Student: What are we starting from?

The target, Coenzyme PQQ synthesis protein D from Eubacteriales: MKLKKEFVLRRLADCNVVLYIGEGAANLNGMTTLNETGRFLWEQLQTEKTVDQLVSALREEYEVDEETAYQHVQAFTNKLKEEGYLE

The starting nanobody: QVQLVESGGSLVQPGGSLRLSCAASGRGQLPVAEGWFRQAPGKEREFVAAIDLFFQRPNYADSAKGRFTLSRDNTKNTVYLQMNSLKPDDTAVYYCAAMLGTGNERIPEDYDYWGQGTQVTVSS

Folding the sequences together gives this model.
Amino acid sequence: MKLKKEFVLRRLADCNVVLYIGEGAANLNGMTTLNETGRFLWEQLQTEKTVDQLVSALREEYEVDEETAYQHVQAFTNKLKEEGYLE
Amino acid sequence: QVQLVESGGSLVQPGGSLRLSCAASGRGQLPVAEGWFRQAPGKEREFVAAIDLFFQRPNYADSAKGRFTLSRDNTKNTVYLQMNSLKPDDTAVYYCAAMLGTGNERIPEDYDYWGQGTQVTVSS
Repeated sequence: MKLKKEFVLRRLADCNVVLYIGEGAANLNGMTTLNETGRFLWEQLQTEKTVDQLVSALREEYEVDEETAYQHVQAFTNKLKEEGYLE
Repeated sequence: QVQLVESGGSLVQPGGSLRLSCAASGRGQLPVAEGWFRQAPGKEREFVAAIDLFFQRPNYADSAKGRFTLSRDNTKNTVYLQMNSLKPDDTAVYYCAAMLGTGNERIPEDYDYWGQGTQVTVSS
């Protein structure tokens, strides 16, 4: 799985903000933000990754057990699918 | 593993305000979502509001929009529900809940842990 190129993450005023830069640009008045775990996983998905690769990356960066890492990766990637961020 | 303790339920007059708290404790796993539900006598438990871990964006039932505000204090592992402009129809037992795995935040069956509930009564 990989993020669509039309969505970019920027650091603004200590927030991680998702911006849409595609054709027919949408209004971003409802500003979408990510926590630090979400920012980390977002950055991993700039290139093609599997769930197992995301779990491994999360566990290298954070002290987290495997079950929690899978739960968090699956919850995050499901949110990305629901919001239409994934290619 | 996760223990949830609600507080702040009370008797209030119509138009009044209350703040409910839900403190989470237990072994160190963060839920992927936290929510508030309510149940009036003789009715099914209904969704009020929820917030997810990653986007930190609250979502609300239509009955709560514009009147209720959900916020989270990550340092205290506590979720707050600020309820303003309370109406008699808001009378219910309010429950907080935590979702460890994936699911629909609006569906009570998708939540893994529940608090004991706190009574909110709105009457003149």

Tutor: Every structure and verdict on binding here is computed, not measured. Numbering runs sequentially along each chain, without an antibody scheme.

In the binder's CDR1 loop, Leu30 and Val32 meet the target helix carrying His72 and Ala75. In CDR2, Leu53 and Phe54 make backbone hydrogen bonds to target Asn35, while Phe55 lies against target Thr32, Leu34, Phe76, Lys79, Leu80 and Tyr85. Binder Arg57 forms a salt bridge with target Glu83, as does CDR3's Glu105 with target Lys79.

Student: What does V32A do in CDR1?

Tutor: Predicted affinity falls sharply. The valine rests on target His72 and Ala75, and with alanine the binder cannot be placed reliably. The missing methyl groups probably help seat the loop on the helix.

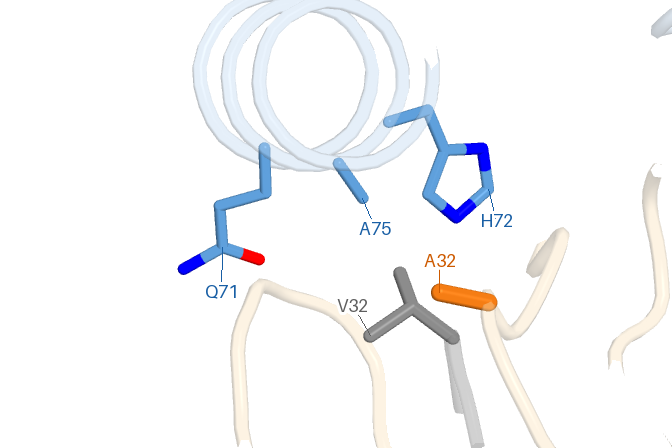
V32A near target Gln71, His72 and Ala75, with the old side chain gray, the new one orange and target residues blue. Each close-up shows one of several predicted models, with close polar atoms joined by dashes; the text follows the consensus of the predictions, so the two can differ.

Student: And Q56G, in CDR2?

Tutor: Predicted affinity is much higher, making this the current lead. The glutamine only grazes target Asn35, and glycine has no steady contact. Binder Phe54 leaves target Thr37, but binder Leu30 gains packing on target Val64, Thr68 and His72. The benefit may come indirectly, from the loops resettling.

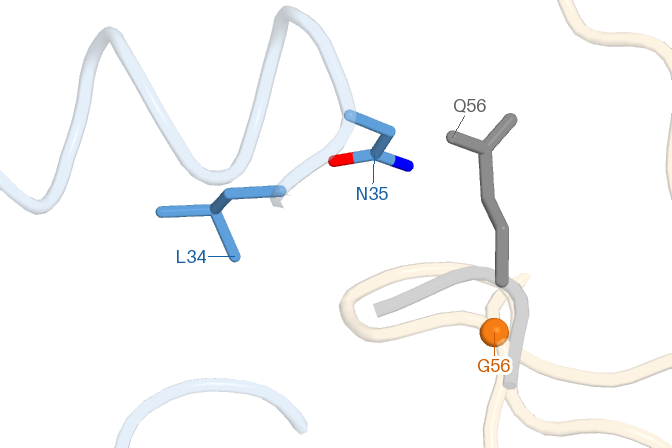
Q56G beside target Leu34 and Asn35.

Student: What about Q29N and L30Q in CDR1, with F55Y and R57N in CDR2?

Tutor: The modelled interface deteriorates badly, leaving no trustworthy pose. Binder Gln29 has little contact to lose, but the other swaps put polar groups on the well-packed Leu30 and Phe55 and remove the charge facing target Glu83. Any could be responsible.

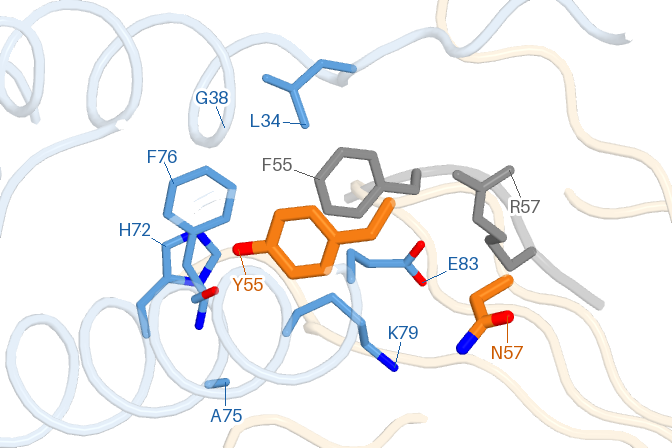
F55Y and R57N laid onto the earlier pose, near target Leu34, Phe76, Lys79 and Glu83.

Student: How does G28S fare in CDR1?

Tutor: It is expected to hurt. Glycine skims target Glu63, Val64 and Thr68, whereas serine hydrogen-bonds to the Glu63 backbone. Meanwhile binder Thr102 trades its hydrogen bond to target Asn78 for packing on Ala75, which may offset the new bond.

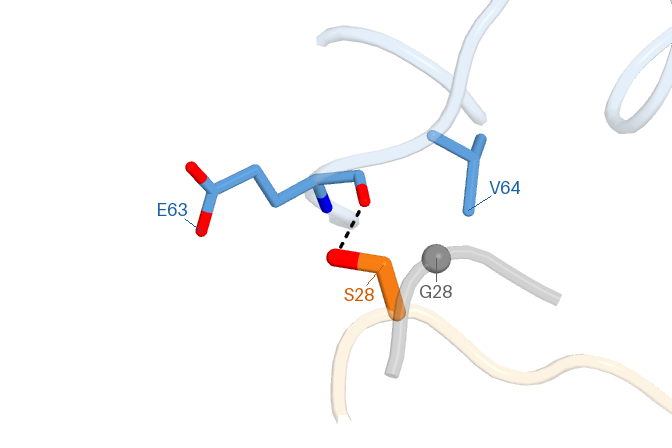
G28S beside target Glu63 and Val64.

Student: Suppose we pair Q29Y in CDR1 with L100I in CDR3?

Tutor: Predicted affinity rises, and this design becomes the current lead. Tyr29 finds no steady partner, but Ile100 packs on target Gln71, which leucine only brushed. Binder Asp52 gains a salt bridge to target Lys79, and binder Phe54 packs on that lysine, though Leu30 and Phe55 each shed some packing. Neither swap can take the credit alone.

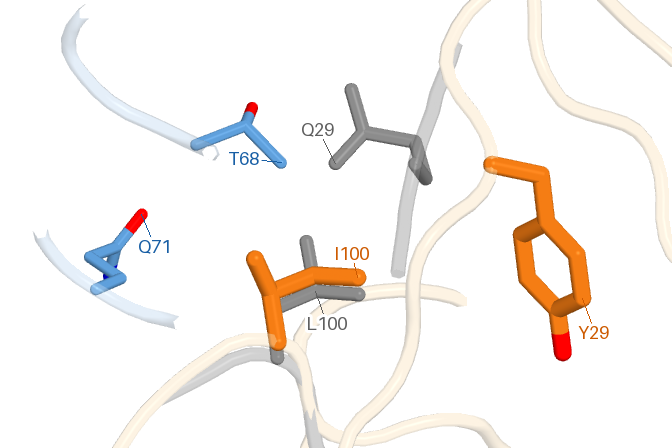
L100I and Q29Y, with target Thr68 and Gln71.

Student: What follows from L53M in CDR2 with I100F?

Tutor: Predicted affinity is far lower. Met53 keeps the backbone bond to target Asn35, while the bulkier Phe100 packs on target Thr68 instead of Gln71. The Asp52 salt bridge and Phe54 packing at target Lys79 disappear, as does Thr102's bond to target Asn78, suggesting a disturbed fit along the helix.

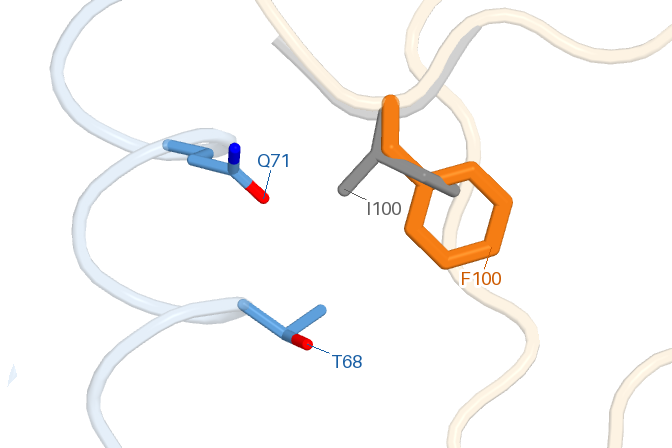
I100F near target Thr68 and Gln71.

Student: And I100R with E105Q, both in CDR3?

Tutor: Predicted affinity is about level, so the lead stays. Arg100 makes a salt bridge with target Glu67, hydrogen-bonds to Thr68 and still packs on Gln71. Gln105 gives up a faint touch on target Lys79, which binder Phe54 also leaves. Exposed polar contacts compete with water, so they may add little.

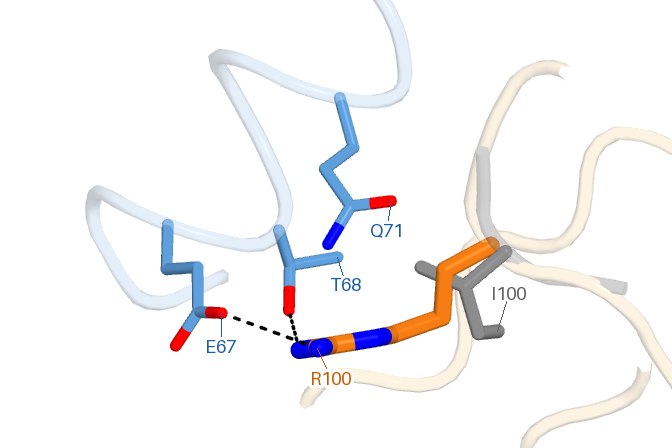
I100R with target Glu67, Thr68 and Gln71.

Student: What does V32A do on the current lead?

Tutor: Predicted affinity falls. Alanine scarcely reaches target Ala75 and loses His72, while binder Asp52 loses its salt bridge and Phe54 its packing at target Lys79. Both backgrounds suggest this spot needs valine's bulk.

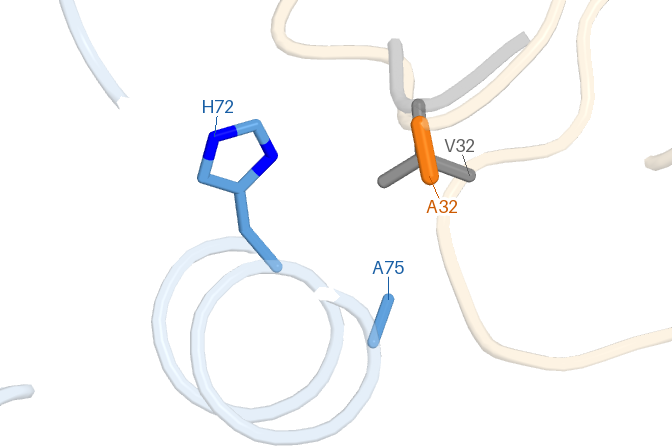
V32A facing target His72 and Ala75.

Student: How about L30I and P31R in CDR1, plus L53Y and F54W in CDR2?

Tutor: The modelled interface deteriorates severely, with no dependable placement. Binder Leu30, Pro31 and Phe54 all adjoin target His72, and Leu53 and Phe54 bond to target Asn35. Larger or differently branched side chains might crowd this region, but the culprit is unclear.

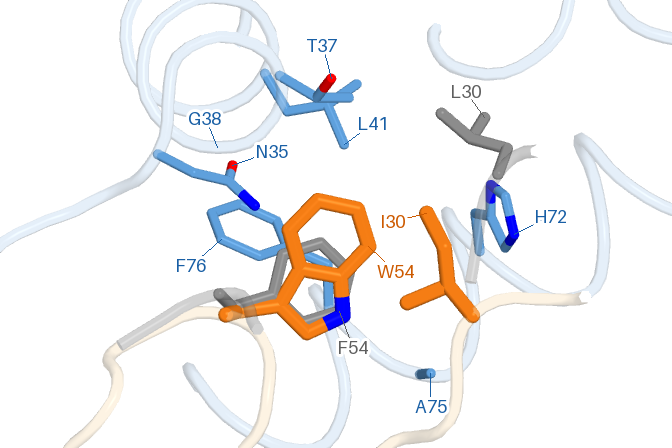
F54W and L30I near target Asn35, Thr37, His72 and Phe76.

Student: And G28S, now that Tyr29 and Ile100 are present?

Tutor: Predicted affinity hardly moves, and the swap is not kept. Unlike the loosely touching glycine, serine packs on target Val64 and hydrogen-bonds to Asp65, including its backbone. The same swap finds different partners in a different background.

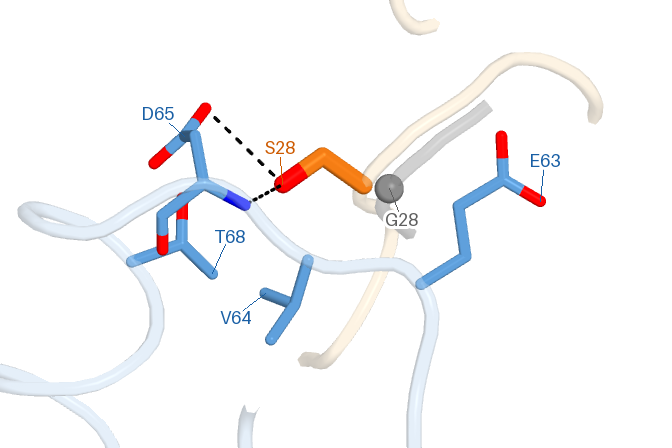
G28S with target Glu63, Val64, Asp65 and Thr68.

Student: What happens with P31E in CDR1?

Tutor: The modelled interface is about as good, so the lead is unchanged. Proline and glutamate both sit at the fringe of target His72. Binder Arg27 and Tyr29 gain contacts around target Tyr62 and Glu63, while others loosen at His72 and Lys79, perhaps an even trade.

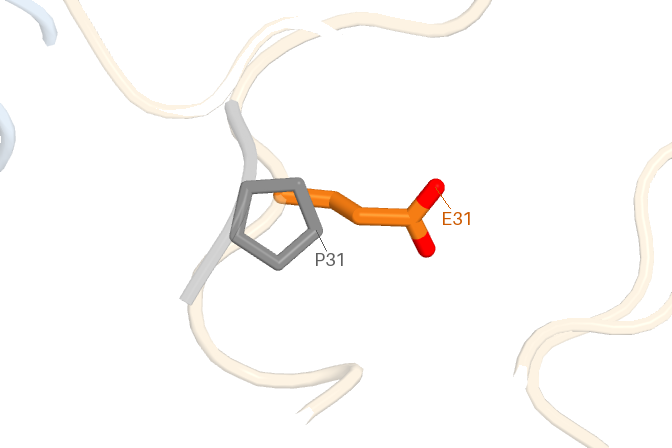
P31E, with no target residue close enough to be drawn.

Student: And F55K in CDR2?

Tutor: It is expected to hurt greatly. The ring lies on target Thr32, Leu34, Lys79, Glu83 and Tyr85, and with lysine no convincing complex emerges. Despite the nearby glutamate, a flexible, charged chain probably cannot replace a broad nonpolar face.

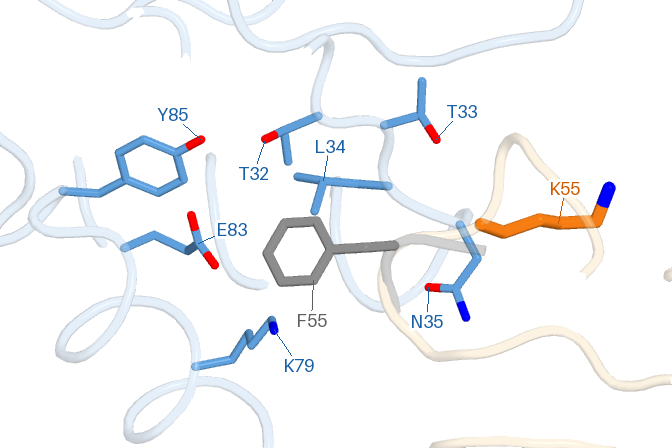
F55K near target Thr32, Leu34, Lys79, Glu83 and Tyr85.

Student: What about P31L, D52G, R57L and T102L, across all the loops?

Tutor: Predicted affinity drops steeply, and the pose becomes uncertain. Besides changing the peripheral proline, these swaps remove the binder's salt bridges to target Lys79 and Glu83 and the hydroxyl that bonds to Asn78. Losing those together plausibly matters, though their shares are unknown.

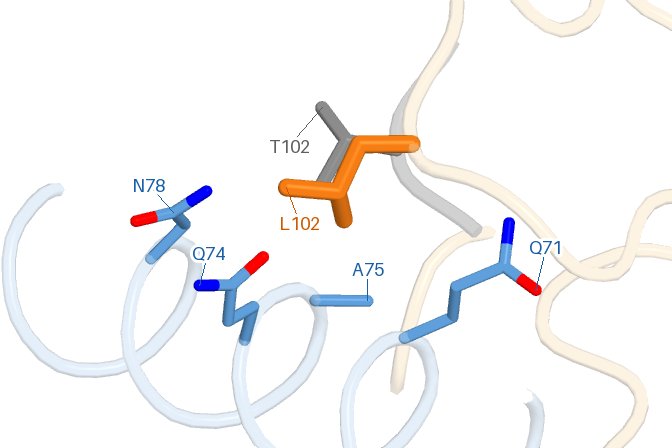
T102L laid onto the earlier pose, near target Gln71, Gln74, Ala75 and Asn78.

Student: And L30F, L53H, I100V and T102V?

Tutor: Predicted affinity is much lower. Phe30 spreads farther than leucine, reaching target Thr37, Leu58, Tyr62 and Thr68, and His53 adds a hydrogen bond to target Asn35. But Leu30's backbone bond to target His72 goes, Val100 hardly reaches target Gln71, Val102 cannot bond to target Asn78, and Asp52's salt bridge breaks. Broader packing in one place does not ensure a better fit.

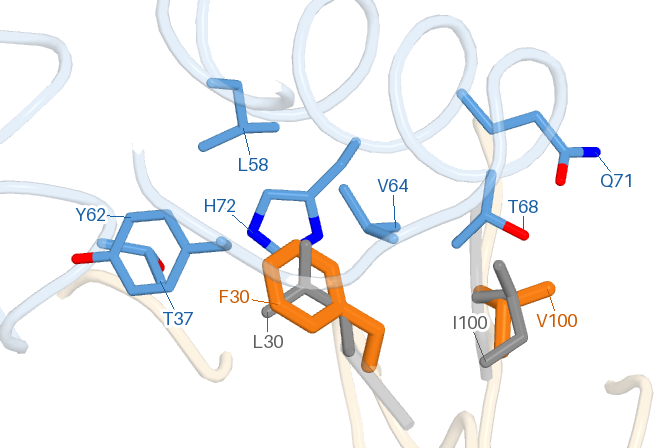
L30F and I100V with target Leu58, Tyr62, Val64, Gln71 and His72.

Student: What do G28S, F54H and G56Q do together with M99L in CDR3?

Tutor: The modelled interface improves, giving a new current lead. His54 keeps the backbone bond to target Asn35 and packing on His72 and Phe76, trades Ala75 and Lys79 for Thr37 and Gly38, and hydrogen-bonds to His72. Histidine offers a flat ring with polar nitrogens, which may suit this partly polar spot.

Ser28 bonds to target Asp65, while position 99 has no steady contact before or after. The restored Gln56 now hydrogen-bonds to target Thr33 and packs on Asn35, so its value may depend on its neighbours. The gain belongs to the combination.

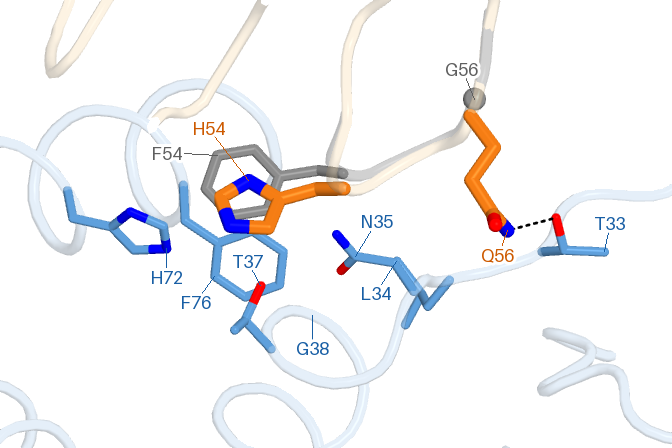
F54H and G56Q with target Thr33, Asn35, Thr37, Gly38, His72 and Phe76.

Student: How does F55M with Q56L compare?

Tutor: Predicted affinity falls a long way. Met55 keeps target Thr32, Leu34 and Lys79 and gains a backbone bond to Thr33, but misses Phe76 and Tyr85. Leu56 still packs on target Asn35 but cannot form glutamine's bond to Thr33. Either loss could contribute.

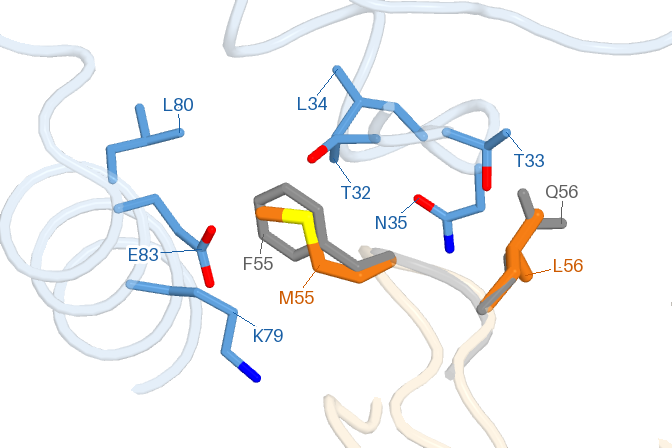
F55M and Q56L with target Thr32, Thr33, Leu34, Asn35 and Lys79.

Student: And S28Q with D52S?

Tutor: The pair is expected to hurt badly, and no reliable pose is found. Glutamine is longer than the serine that bonds to target Asp65, and Ser52 lacks the charge to pair with target Lys79. The effects cannot be separated.

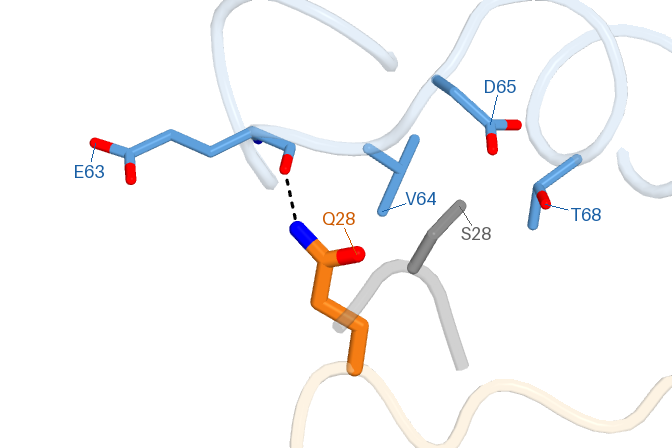
S28Q near target Glu63, Val64, Asp65 and Thr68.

Student: What about F55Q alone?

Tutor: Predicted affinity is far lower, with the binder's position in doubt. An amide seems a poor substitute for a ring against target Leu34, Phe76 and Tyr85, even without lysine's charge.

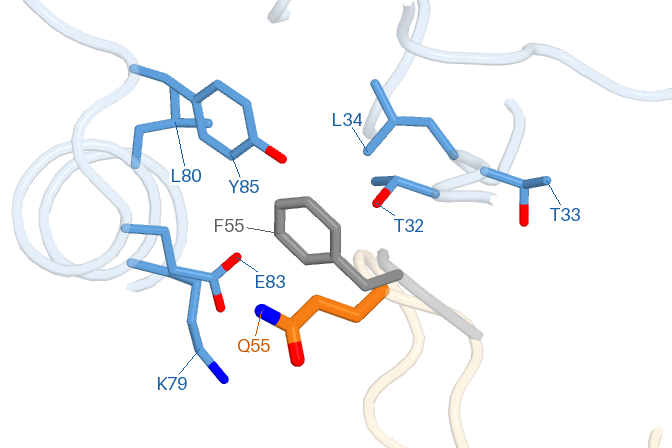
F55Q laid onto the earlier pose, near target Thr32, Leu34, Lys79 and Tyr85.

Student: And S28G?

Tutor: Predicted affinity is essentially unchanged, so the lead keeps serine. Glycine gives up the bonds to target Asp65, and CDR3 swaps contacts at target Gln71 and Asn78 for Gln74 and Ala75. Ser28 therefore seems unnecessary for the earlier combined gain.

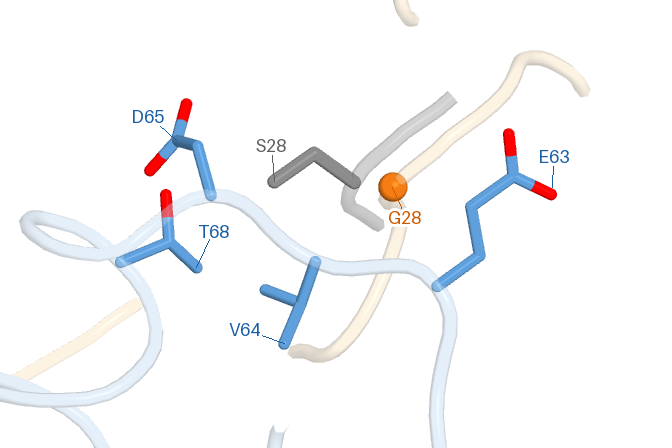
S28G with target Glu63, Val64, Asp65 and Thr68.

Student: Which design comes out best overall?

Tutor: The one carrying G28S, Q29Y, F54H, M99L and L100I, with Gln56 restored. Its interface is confidently modelled, and its predicted affinity is far higher than at the start.

Its sequence is: QVQLVESGGSLVQPGGSLRLSCAASGRSYLPVAEGWFRQAPGKEREFVAAIDLHFQRPNYADSAKGRFTLSRDNTKNTVYLQMNSLKPDDTAVYYCAALIGTGNERIPEDYDYWGQGTQVTVSS

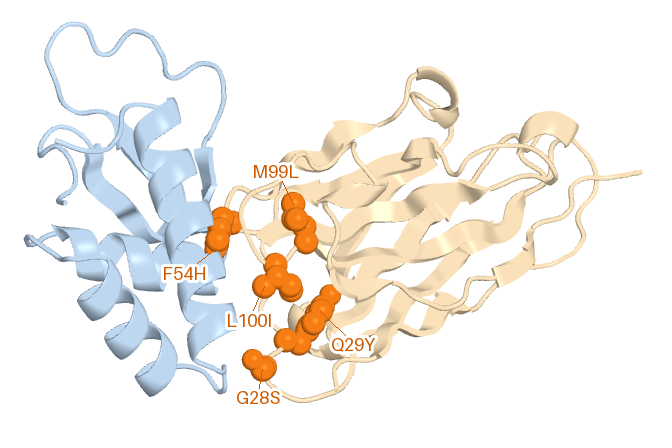
The final complex, with the target pale blue, the binder pale orange and side chains that differ from the start as orange spheres.

Student: So what does this target want from a binder?

Tutor: The predictions favor phenylalanine at binder position 55, against target Leu34, Phe76 and Tyr85, and valine at 32, against target His72 and Ala75. Single swaps support both. On evidence from combinations, they favor leucine at 30 near target Val64, a ring such as histidine at 54, and isoleucine at 100 on target Gln71.

Around that packing, the favored design has backbone bonds from positions 53 and 54 to target Asn35, Asp52 and Arg57 paired with target Lys79 and Glu83, and Gln56 and Thr102 bonded to target Thr33 and Asn78. Binder position 31 tolerates glutamate, and 28 takes glycine or serine in the later designs.

The predictions argue against shrinking Val32, putting polar or charged chains at 55, enlarging several central residues at once, or stripping the charged pairs together. Extra hydrogen bonds at the rim bring no dependable gain in predicted affinity.